# Mutating an antibody Fv against nucleoid-associated protein A2478_02985

Target, bacterial nucleoid-associated protein A2478_02985 (residues unprefixed): MFNKLKNFKELRDQAKQLQSQLSTETAEGSGAWGKVKVIMNGNQEVQSVIIEPEMLADKEKLEGALKEAINDAIKKIQRIMAMKMQQGGFSLPGM

Starting Fv (heavy chain H:, light chain L:, each numbered sequentially): VH: EVQLVESGGGLVQPGGSLRLSCAASGFTFSLYEMHWVRQAPGKGLEWVASIILWMGKTYYADSVKGRFTISADTSKNTAYLQMNSLRAEDTAVYYCARASEESTFYIDYWGQGTLVTVSS VL: DIQMTQSPSSLSASVGDRVTITCRASQSVGSYFAWYQQKPGKAPKLLIYSAYYPMSGVPSRFSGSRSGTDFTLTISSLQPEDFATYYCQQANSYPYTFGQGTKVEIK

All structures and binding changes here are computed predictions rather than measurements.

## 1. H:L31Y + H:S103N

H:L31Y + H:S103N probably leaves the binder holding the target much more tightly, by the prediction. The starting Fv has no reliable placement, so there are no old contacts to compare. Now H:Y31 in CDR-H1 rests against R79 and M83, with its backbone hydrogen-bonded to R79. In CDR-H3, H:N103 hydrogen-bonds to E68 and the S30 backbone, a bridging role that suits an amide. Either mutation could be responsible, and both enter the reference.

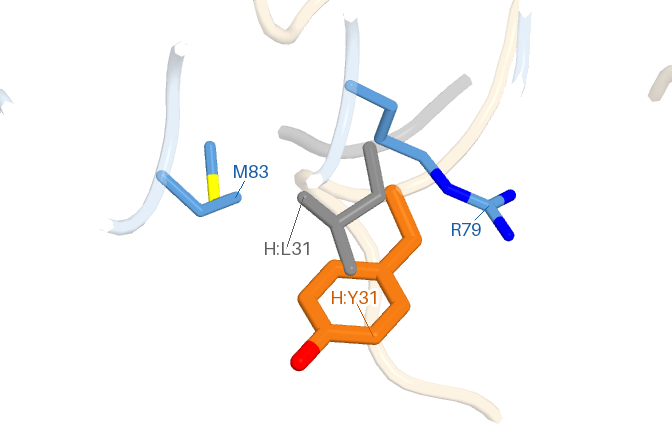
H:L31Y beside target R79 and M83, with the old side chain gray, the new one orange and target residues blue. Here and below, any dashes link polar atoms that lie close in one sampled model; the description keeps to bonds found in a majority of the models.

## 2. L:S50N + L:Y52W + L:Y53F + L:M55R

Predicted affinity after L:S50N + L:Y52W + L:Y53F + L:M55R is greatly improved. All lie in CDR-L2. L:N50 keeps the serine's hydrogen bond to E68, presses against that residue and also bonds to the A32 backbone. The larger ring of L:W52 extends its contact from K61 to E60.

Where tyrosine met only A32, L:F53 also reaches target M55, K61 and A65, and its backbone bonds to W33. This largely nonpolar patch plausibly suits a ring without a hydroxyl. L:R55 lies against W33, as methionine did. Nearby, L:Y32 trades contact with K67 for a backbone bond to E68. The mutations share the credit and join the reference.

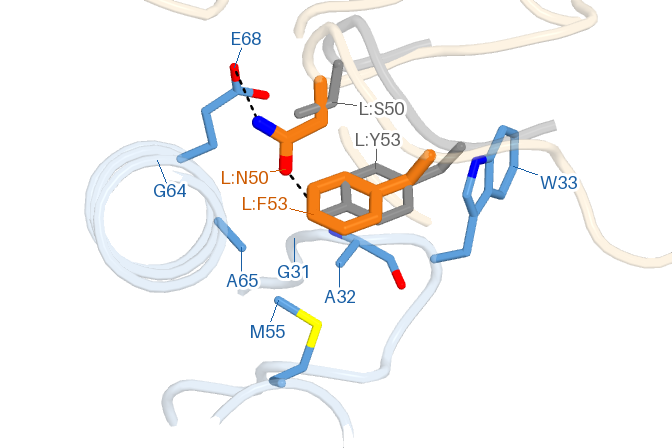
L:Y53F and L:S50N with target A32, W33, M55, A65 and E68.

## 3. H:A99G + L:G30D

Grafting H:A99G + L:G30D onto the reference improves its predicted grip. Glycine at L:30 in CDR-L1 made no lasting contact, whereas aspartate forms a salt bridge with K67. H:99 stays clear of the target either way, so any effect there is presumably indirect. The new charge pair is the likelier explanation, although it is not isolated and L:R66 loses a salt bridge to E60. Both mutations are carried forward.

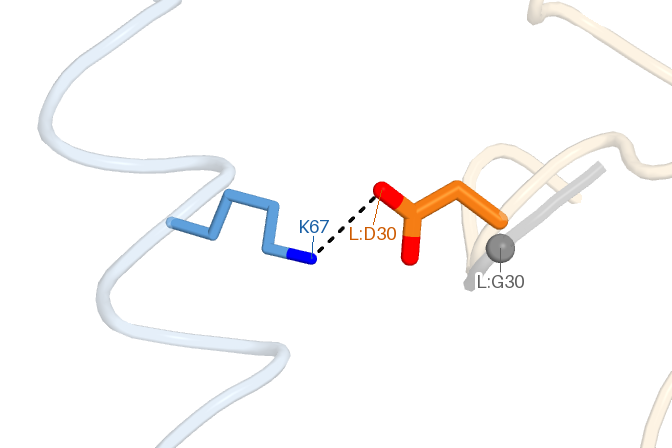
L:G30D next to target K67.

## 4. H:W54S + L:Y32H

Once H:W54S + L:Y32H is made, the binder is expected to grip far more loosely than the reference. No dependable placement remains. H:W54 in CDR-H2 had covered K75, Q78, R79 and M83, whose long side chains offer an indole more surface than serine could use. L:Y32 had hydrogen-bonded to N71, which the shorter histidine may not reach. The reference stands.

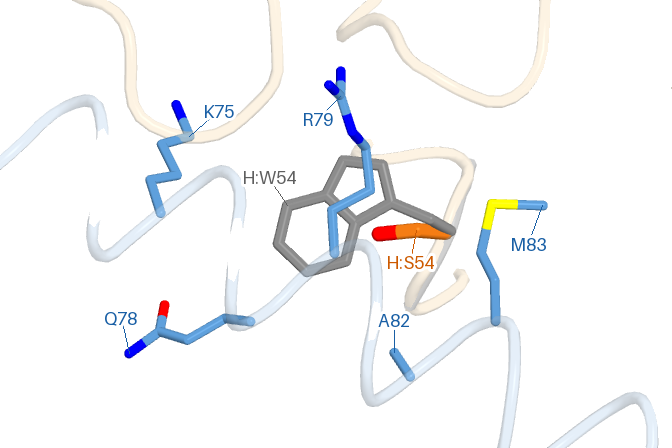
H:W54S laid onto the earlier design's pose, with target K75, Q78, R79 and M83.

## 5. H:E101G + H:T104D

With H:E101G + H:T104D, the model suggests, the binder probably holds much less tightly. Glycine gives up the H:E101 salt bridge to R79 and backbone bond to K76. H:D104 gains a salt bridge to K75 but loses the threonine's hydrogen bonds to D72 and K75. An acid so near D72 may be unwelcome, and CDR-H3 appears to sit less snugly. Neither mutation is kept.

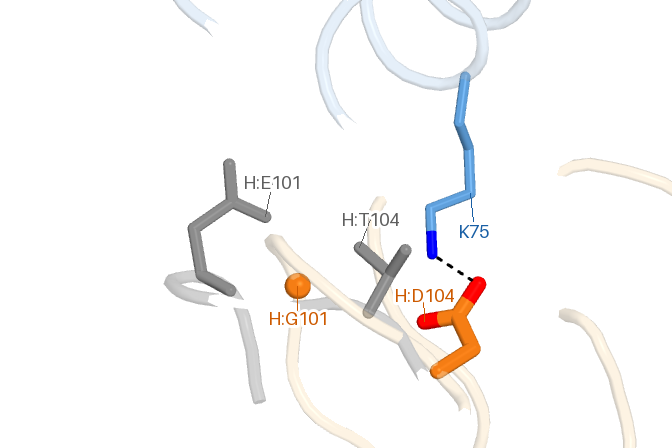
H:T104D and H:E101G near target K75, with the old binder laid onto the new pose.

## 6. L:F53L + L:P54L

Computed affinity after L:F53L + L:P54L is sharply reduced. The model can no longer place the binder with assurance. Leucine is hydrophobic but may not fill the patch around A32, target M55 and A65 as the flat ring did. L:P54 only grazed W33, though it may have held the loop in shape. Both mutations are dropped.

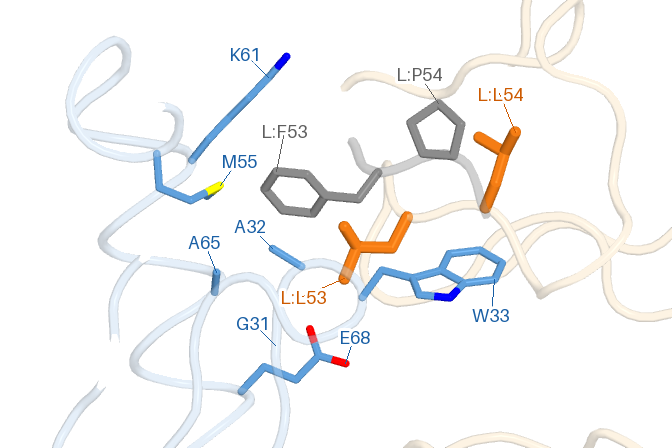
L:F53L and L:P54L with target A32, W33, M55, K61 and A65.

## 7. H:E33A + L:S31N

Adding H:E33A + L:S31N to the reference greatly loosens its modelled grip. The docking becomes uncertain. Alanine cannot make the H:E33 salt bridge to K75, and asparagine may not fit where the small L:S31 hydroxyl bonded to E68. Their separate costs are unknown, and the reference is unchanged.

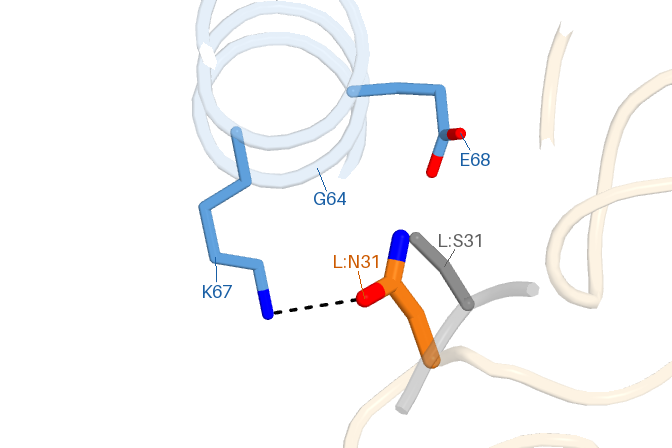
L:S31N near target G64, K67 and E68.

## 8. H:Y31F + H:E101P

Once H:Y31F + H:E101P is in place, the predicted hold is much weaker than the reference's. No trustworthy pose emerges. Phenylalanine could in principle keep the ring contact with M83 and the backbone bond to R79. Proline looks more disruptive, since it removes the charge facing R79 and constrains a backbone that bonded to K76, but this is inference. The pair is discarded.

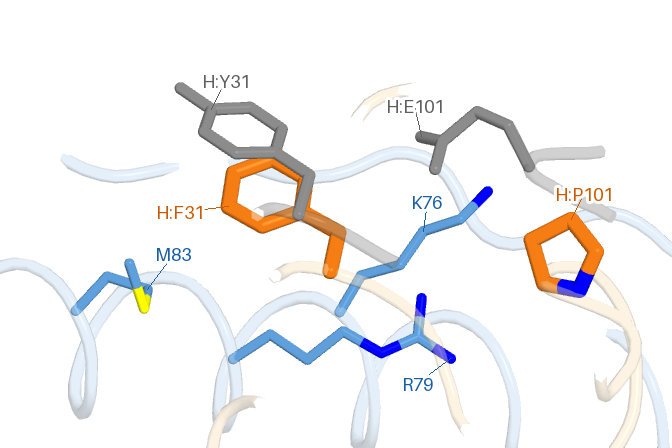
H:Y31F and H:E101P with target K76, R79 and M83.

## 9. L:S31N + L:N50V

L:S31N + L:N50V probably makes binding far weaker, according to the model. L:N31 loses the serine's bond to E68 and just brushes G64 and K67. L:V50 still touches E68, but its side chain cannot hydrogen-bond to that residue or the A32 backbone. L:Y32 loses its backbone bond to E68 too. The carboxylate seems to need these polar partners, and the reference retains them.

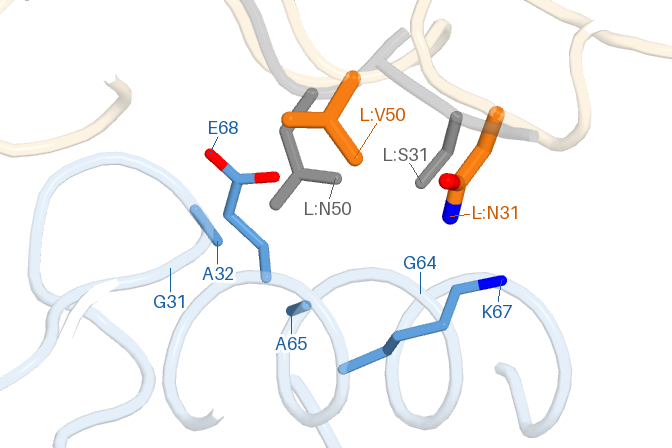
L:N50V and L:S31N around target A32, G64, K67 and E68.

## 10. H:E33T + L:S31A + L:Y32N + L:R55P

Modelled affinity after H:E33T + L:S31A + L:Y32N + L:R55P falls steeply. H:T33 and L:A31 make no persistent contact, forfeiting the K75 salt bridge and a bond to E68. L:N32 merely skims K67, where tyrosine engaged E68 and N71. L:P55 still meets W33. The shortened side chains probably leave charged target groups short of partners, and nothing is carried forward.

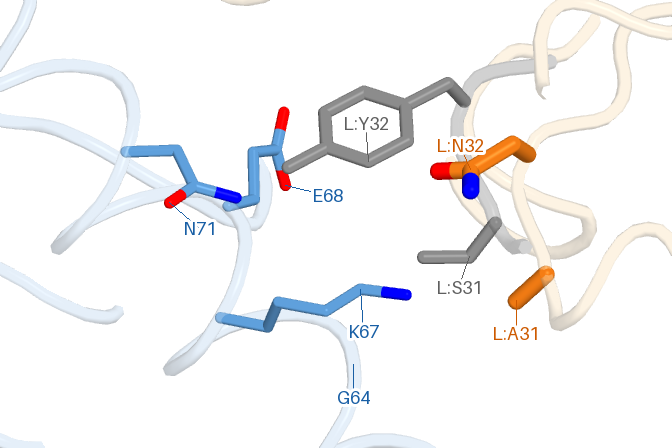
L:Y32N and L:S31A with target G64, K67, E68 and N71.

## 11. H:N103D + L:Y32W

Grafting H:N103D + L:Y32W onto the reference weakens its computed grip considerably. The binder has no settled position. Aspartate resembles H:N103 in shape but cannot donate its hydrogen bonds, and would set a negative charge beside E68. Tryptophan at L:32 adds bulk and lacks the hydroxyl that probably served N71. Either could explain the loss, and neither is adopted.

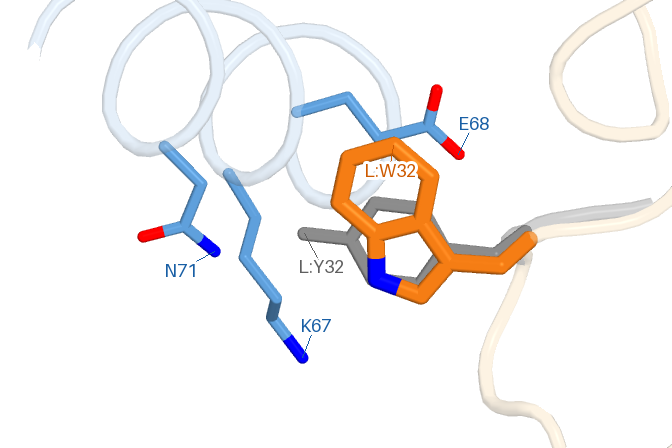
L:Y32W laid onto the earlier design's pose, with target K67, E68 and N71.

## 12. H:W54D + H:E102Y

Once H:W54D + H:E102Y is made, the binder is predicted to hold far more loosely. Its placement is again unreliable. Aspartate removes the broad indole surface at H:54. H:E102 had leaned on W33 and hydrogen-bonded to S30, the G34 backbone and, through its own backbone, K76. A bulky tyrosine may not fit that arrangement. The reference stays.

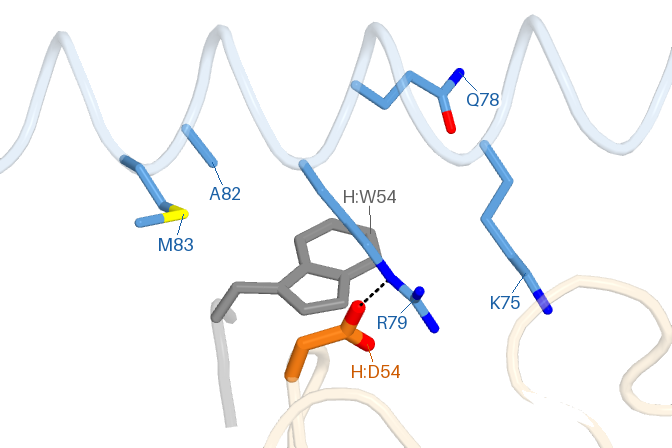
H:W54D with target K75, Q78, R79 and M83.

## 13. H:E101F + L:Y49H

In the model, H:E101F + L:Y49H probably leaves the binder much less firmly attached. H:F101 only grazes K76 and R79, with no salt bridge. In the framework, L:H49 still lies against W33 but exchanges the tyrosine's bond to the W33 backbone for one to E68. Meanwhile L:S31 loses E68, and H:W54 loses K75 and M83. The new bond apparently cannot compensate, so the pair is set aside.

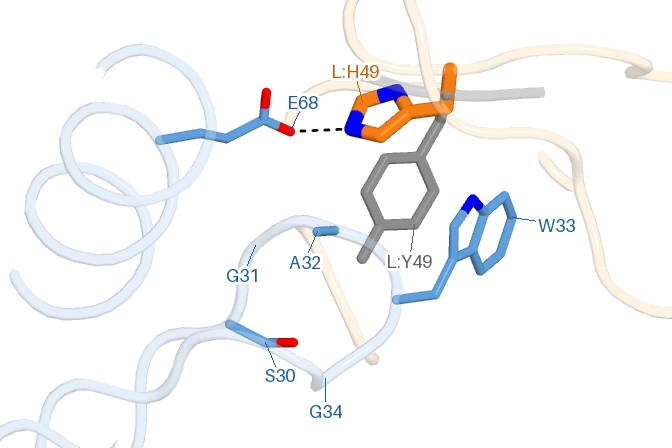
L:Y49H near target A32, W33, G34 and E68.

## 14. H:T104V + L:D30Q

Expected affinity after H:T104V + L:D30Q is much lower. The model finds no convincing pose. Valine has the shape of threonine without the hydroxyl that bonded to D72, and glutamine lacks the charge that paired with K67. Similar shape may be insufficient where the partners are charged. Both mutations are left behind.

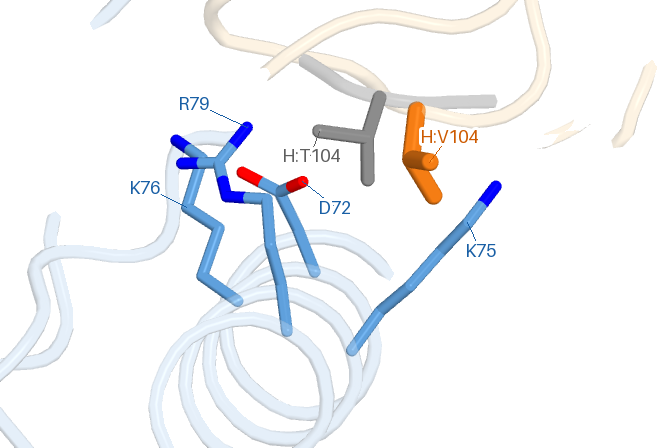
H:T104V laid onto the earlier design's pose, with target D72, K75, K76 and R79.

## 15. H:W54Y + H:T104P + H:F105T + L:W52Y

Introducing H:W54Y + H:T104P + H:F105T + L:W52Y markedly loosens the predicted grip. No secure placement survives. Smaller rings replace the tryptophans at H:54, on the K75 to M83 stretch, and L:52, against E60 and K61. Proline removes the H:T104 hydroxyl and backbone NH, while threonine removes the H:F105 ring from N71 and D72. No single cause can be picked out, and the reference remains.

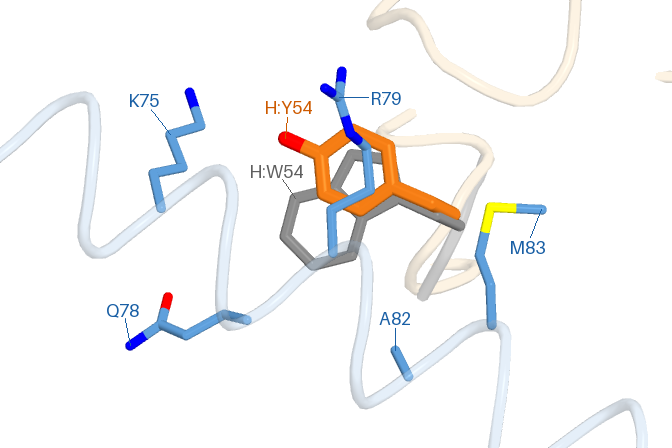
H:W54Y laid onto the earlier design's pose, with target K75, Q78, R79 and M83.

## 16. H:S30Y + L:R55V

Once H:S30Y + L:R55V is made, the binder is expected to grip more loosely than the reference. H:S30 scarcely reached M83, whereas H:Y30 lies against M83 and Q86 and hydrogen-bonds to Q86. However, H:W54 loses those same partners, so the tyrosine may simply displace it. L:V55 keeps contact with W33, which gains L:S56 and loses L:L46. Neither mutation is retained.

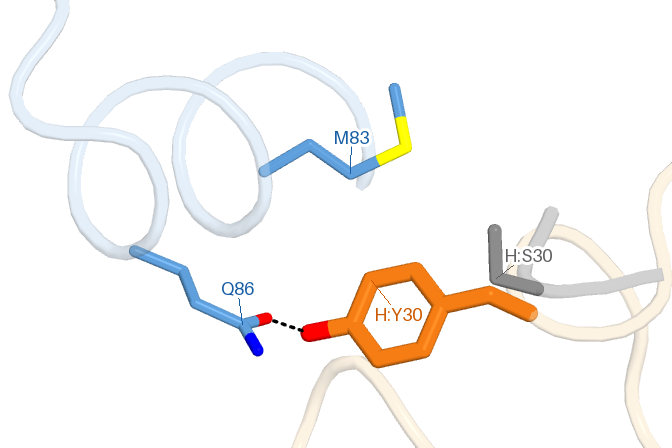
H:S30Y beside target M83 and Q86.

## 17. H:F105Y + L:S31E

H:F105Y + L:S31E probably leaves binding much weaker, as modelled. H:Y105 keeps N71 but loses D72, perhaps because the added hydroxyl shifts the ring. L:E31 touches G64 and forms a salt bridge with K67, yet both it and the L:Y32 backbone lose their bonds to E68. An acid here may be drawn toward K67 and away from E68. The reference is kept.

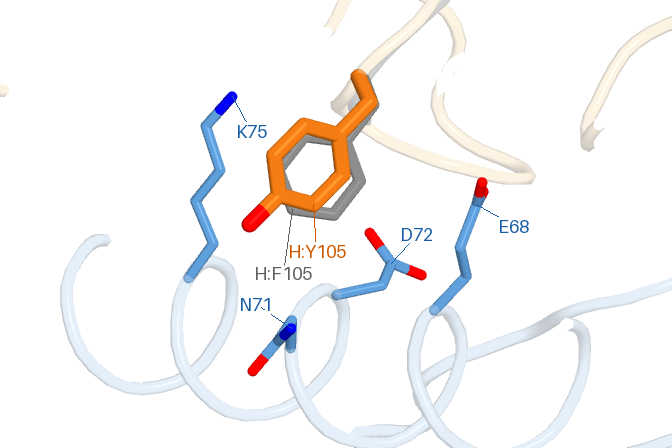
H:F105Y with target E68, N71, D72 and K75.

## 18. H:W54D + H:E101S

Predicted affinity after H:W54D + H:E101S is greatly reduced. H:D54 touches R79 and M83 and forms a salt bridge with R79, but gives up K75, Q78 and Q86. H:S101 loses its own bridge to R79 and only brushes K76, while H:T104 lets go of K75. Moving the acid apparently does not repay the lost indole and CDR-H3 contacts. The pair is not taken up.

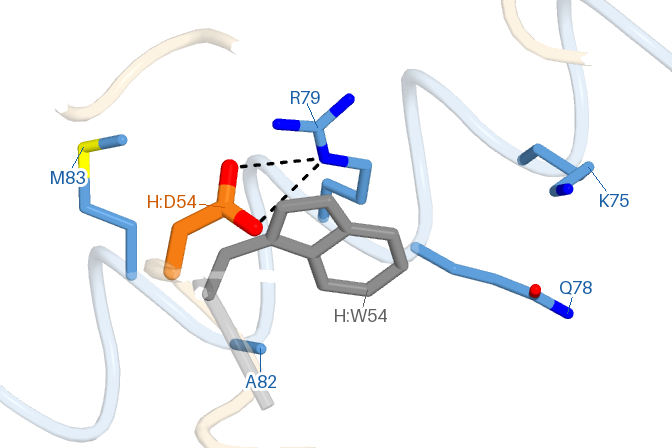
H:W54D against target K75, Q78, R79 and M83.

## What the predictions favor for this target

The best is design 3, which carries H:L31Y + H:A99G + H:S103N + L:G30D + L:S50N + L:Y52W + L:Y53F + L:M55R. It has a confidently modelled interface and is predicted to bind far better than the start.

Its sequence: VH: EVQLVESGGGLVQPGGSLRLSCAASGFTFSYYEMHWVRQAPGKGLEWVASIILWMGKTYYADSVKGRFTISADTSKNTAYLQMNSLRAEDTAVYYCARGSEENTFYIDYWGQGTLVTVSS VL: DIQMTQSPSSLSASVGDRVTITCRASQSVDSYFAWYQQKPGKAPKLLIYNAWFPRSGVPSRFSGSRSGTDFTLTISSLQPEDFATYYCQQANSYPYTFGQGTKVEIK

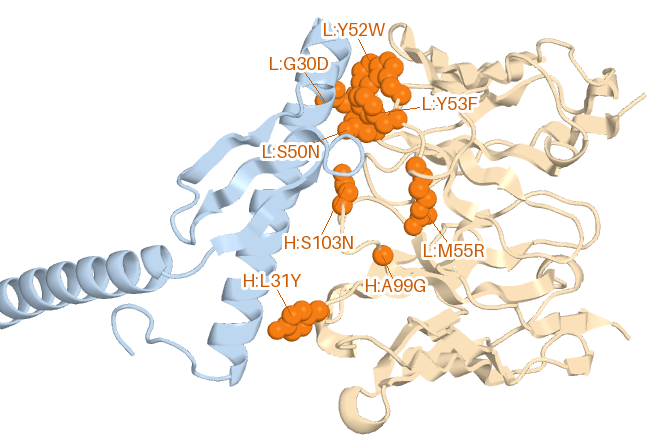
The whole final complex, target pale blue and binder pale orange, with side chains that differ from the start as orange spheres.

Mutations always come in groups here, so preferences at single positions are inferred. The predictions favor surrounding E68 with neutral hydrogen-bond donors: H:N103, H:Y106, L:S31, L:N50 and the backbone of L:Y32. Along the same helix, they favor tyrosine at L:32 for N71, and threonine at H:104 and phenylalanine at H:105 for D72. Acids belong opposite the basic residues, with L:D30 at K67, H:E33 at K75 and H:E101 at R79.

Aromatic rings suit the broader surfaces: H:W54 and H:Y31 around R79 and M83, L:W52 on E60 and K61, and L:F53 on the patch formed by A32, target M55 and A65. The exposed loop around W33 is held by H:E102 and L:Y49, which supply both packing and hydrogen bonds to its backbone. L:55 reaches W33 with every side chain tried, so that contact alone says little about what belongs there.

The predictions argue against shrinking H:W54, crowding it from H:30, removing the paired acids, or putting acids at H:103, H:104 or L:31, close to E68 and D72. They also disfavor new salt bridges gained at the cost of established packing and hydrogen bonds.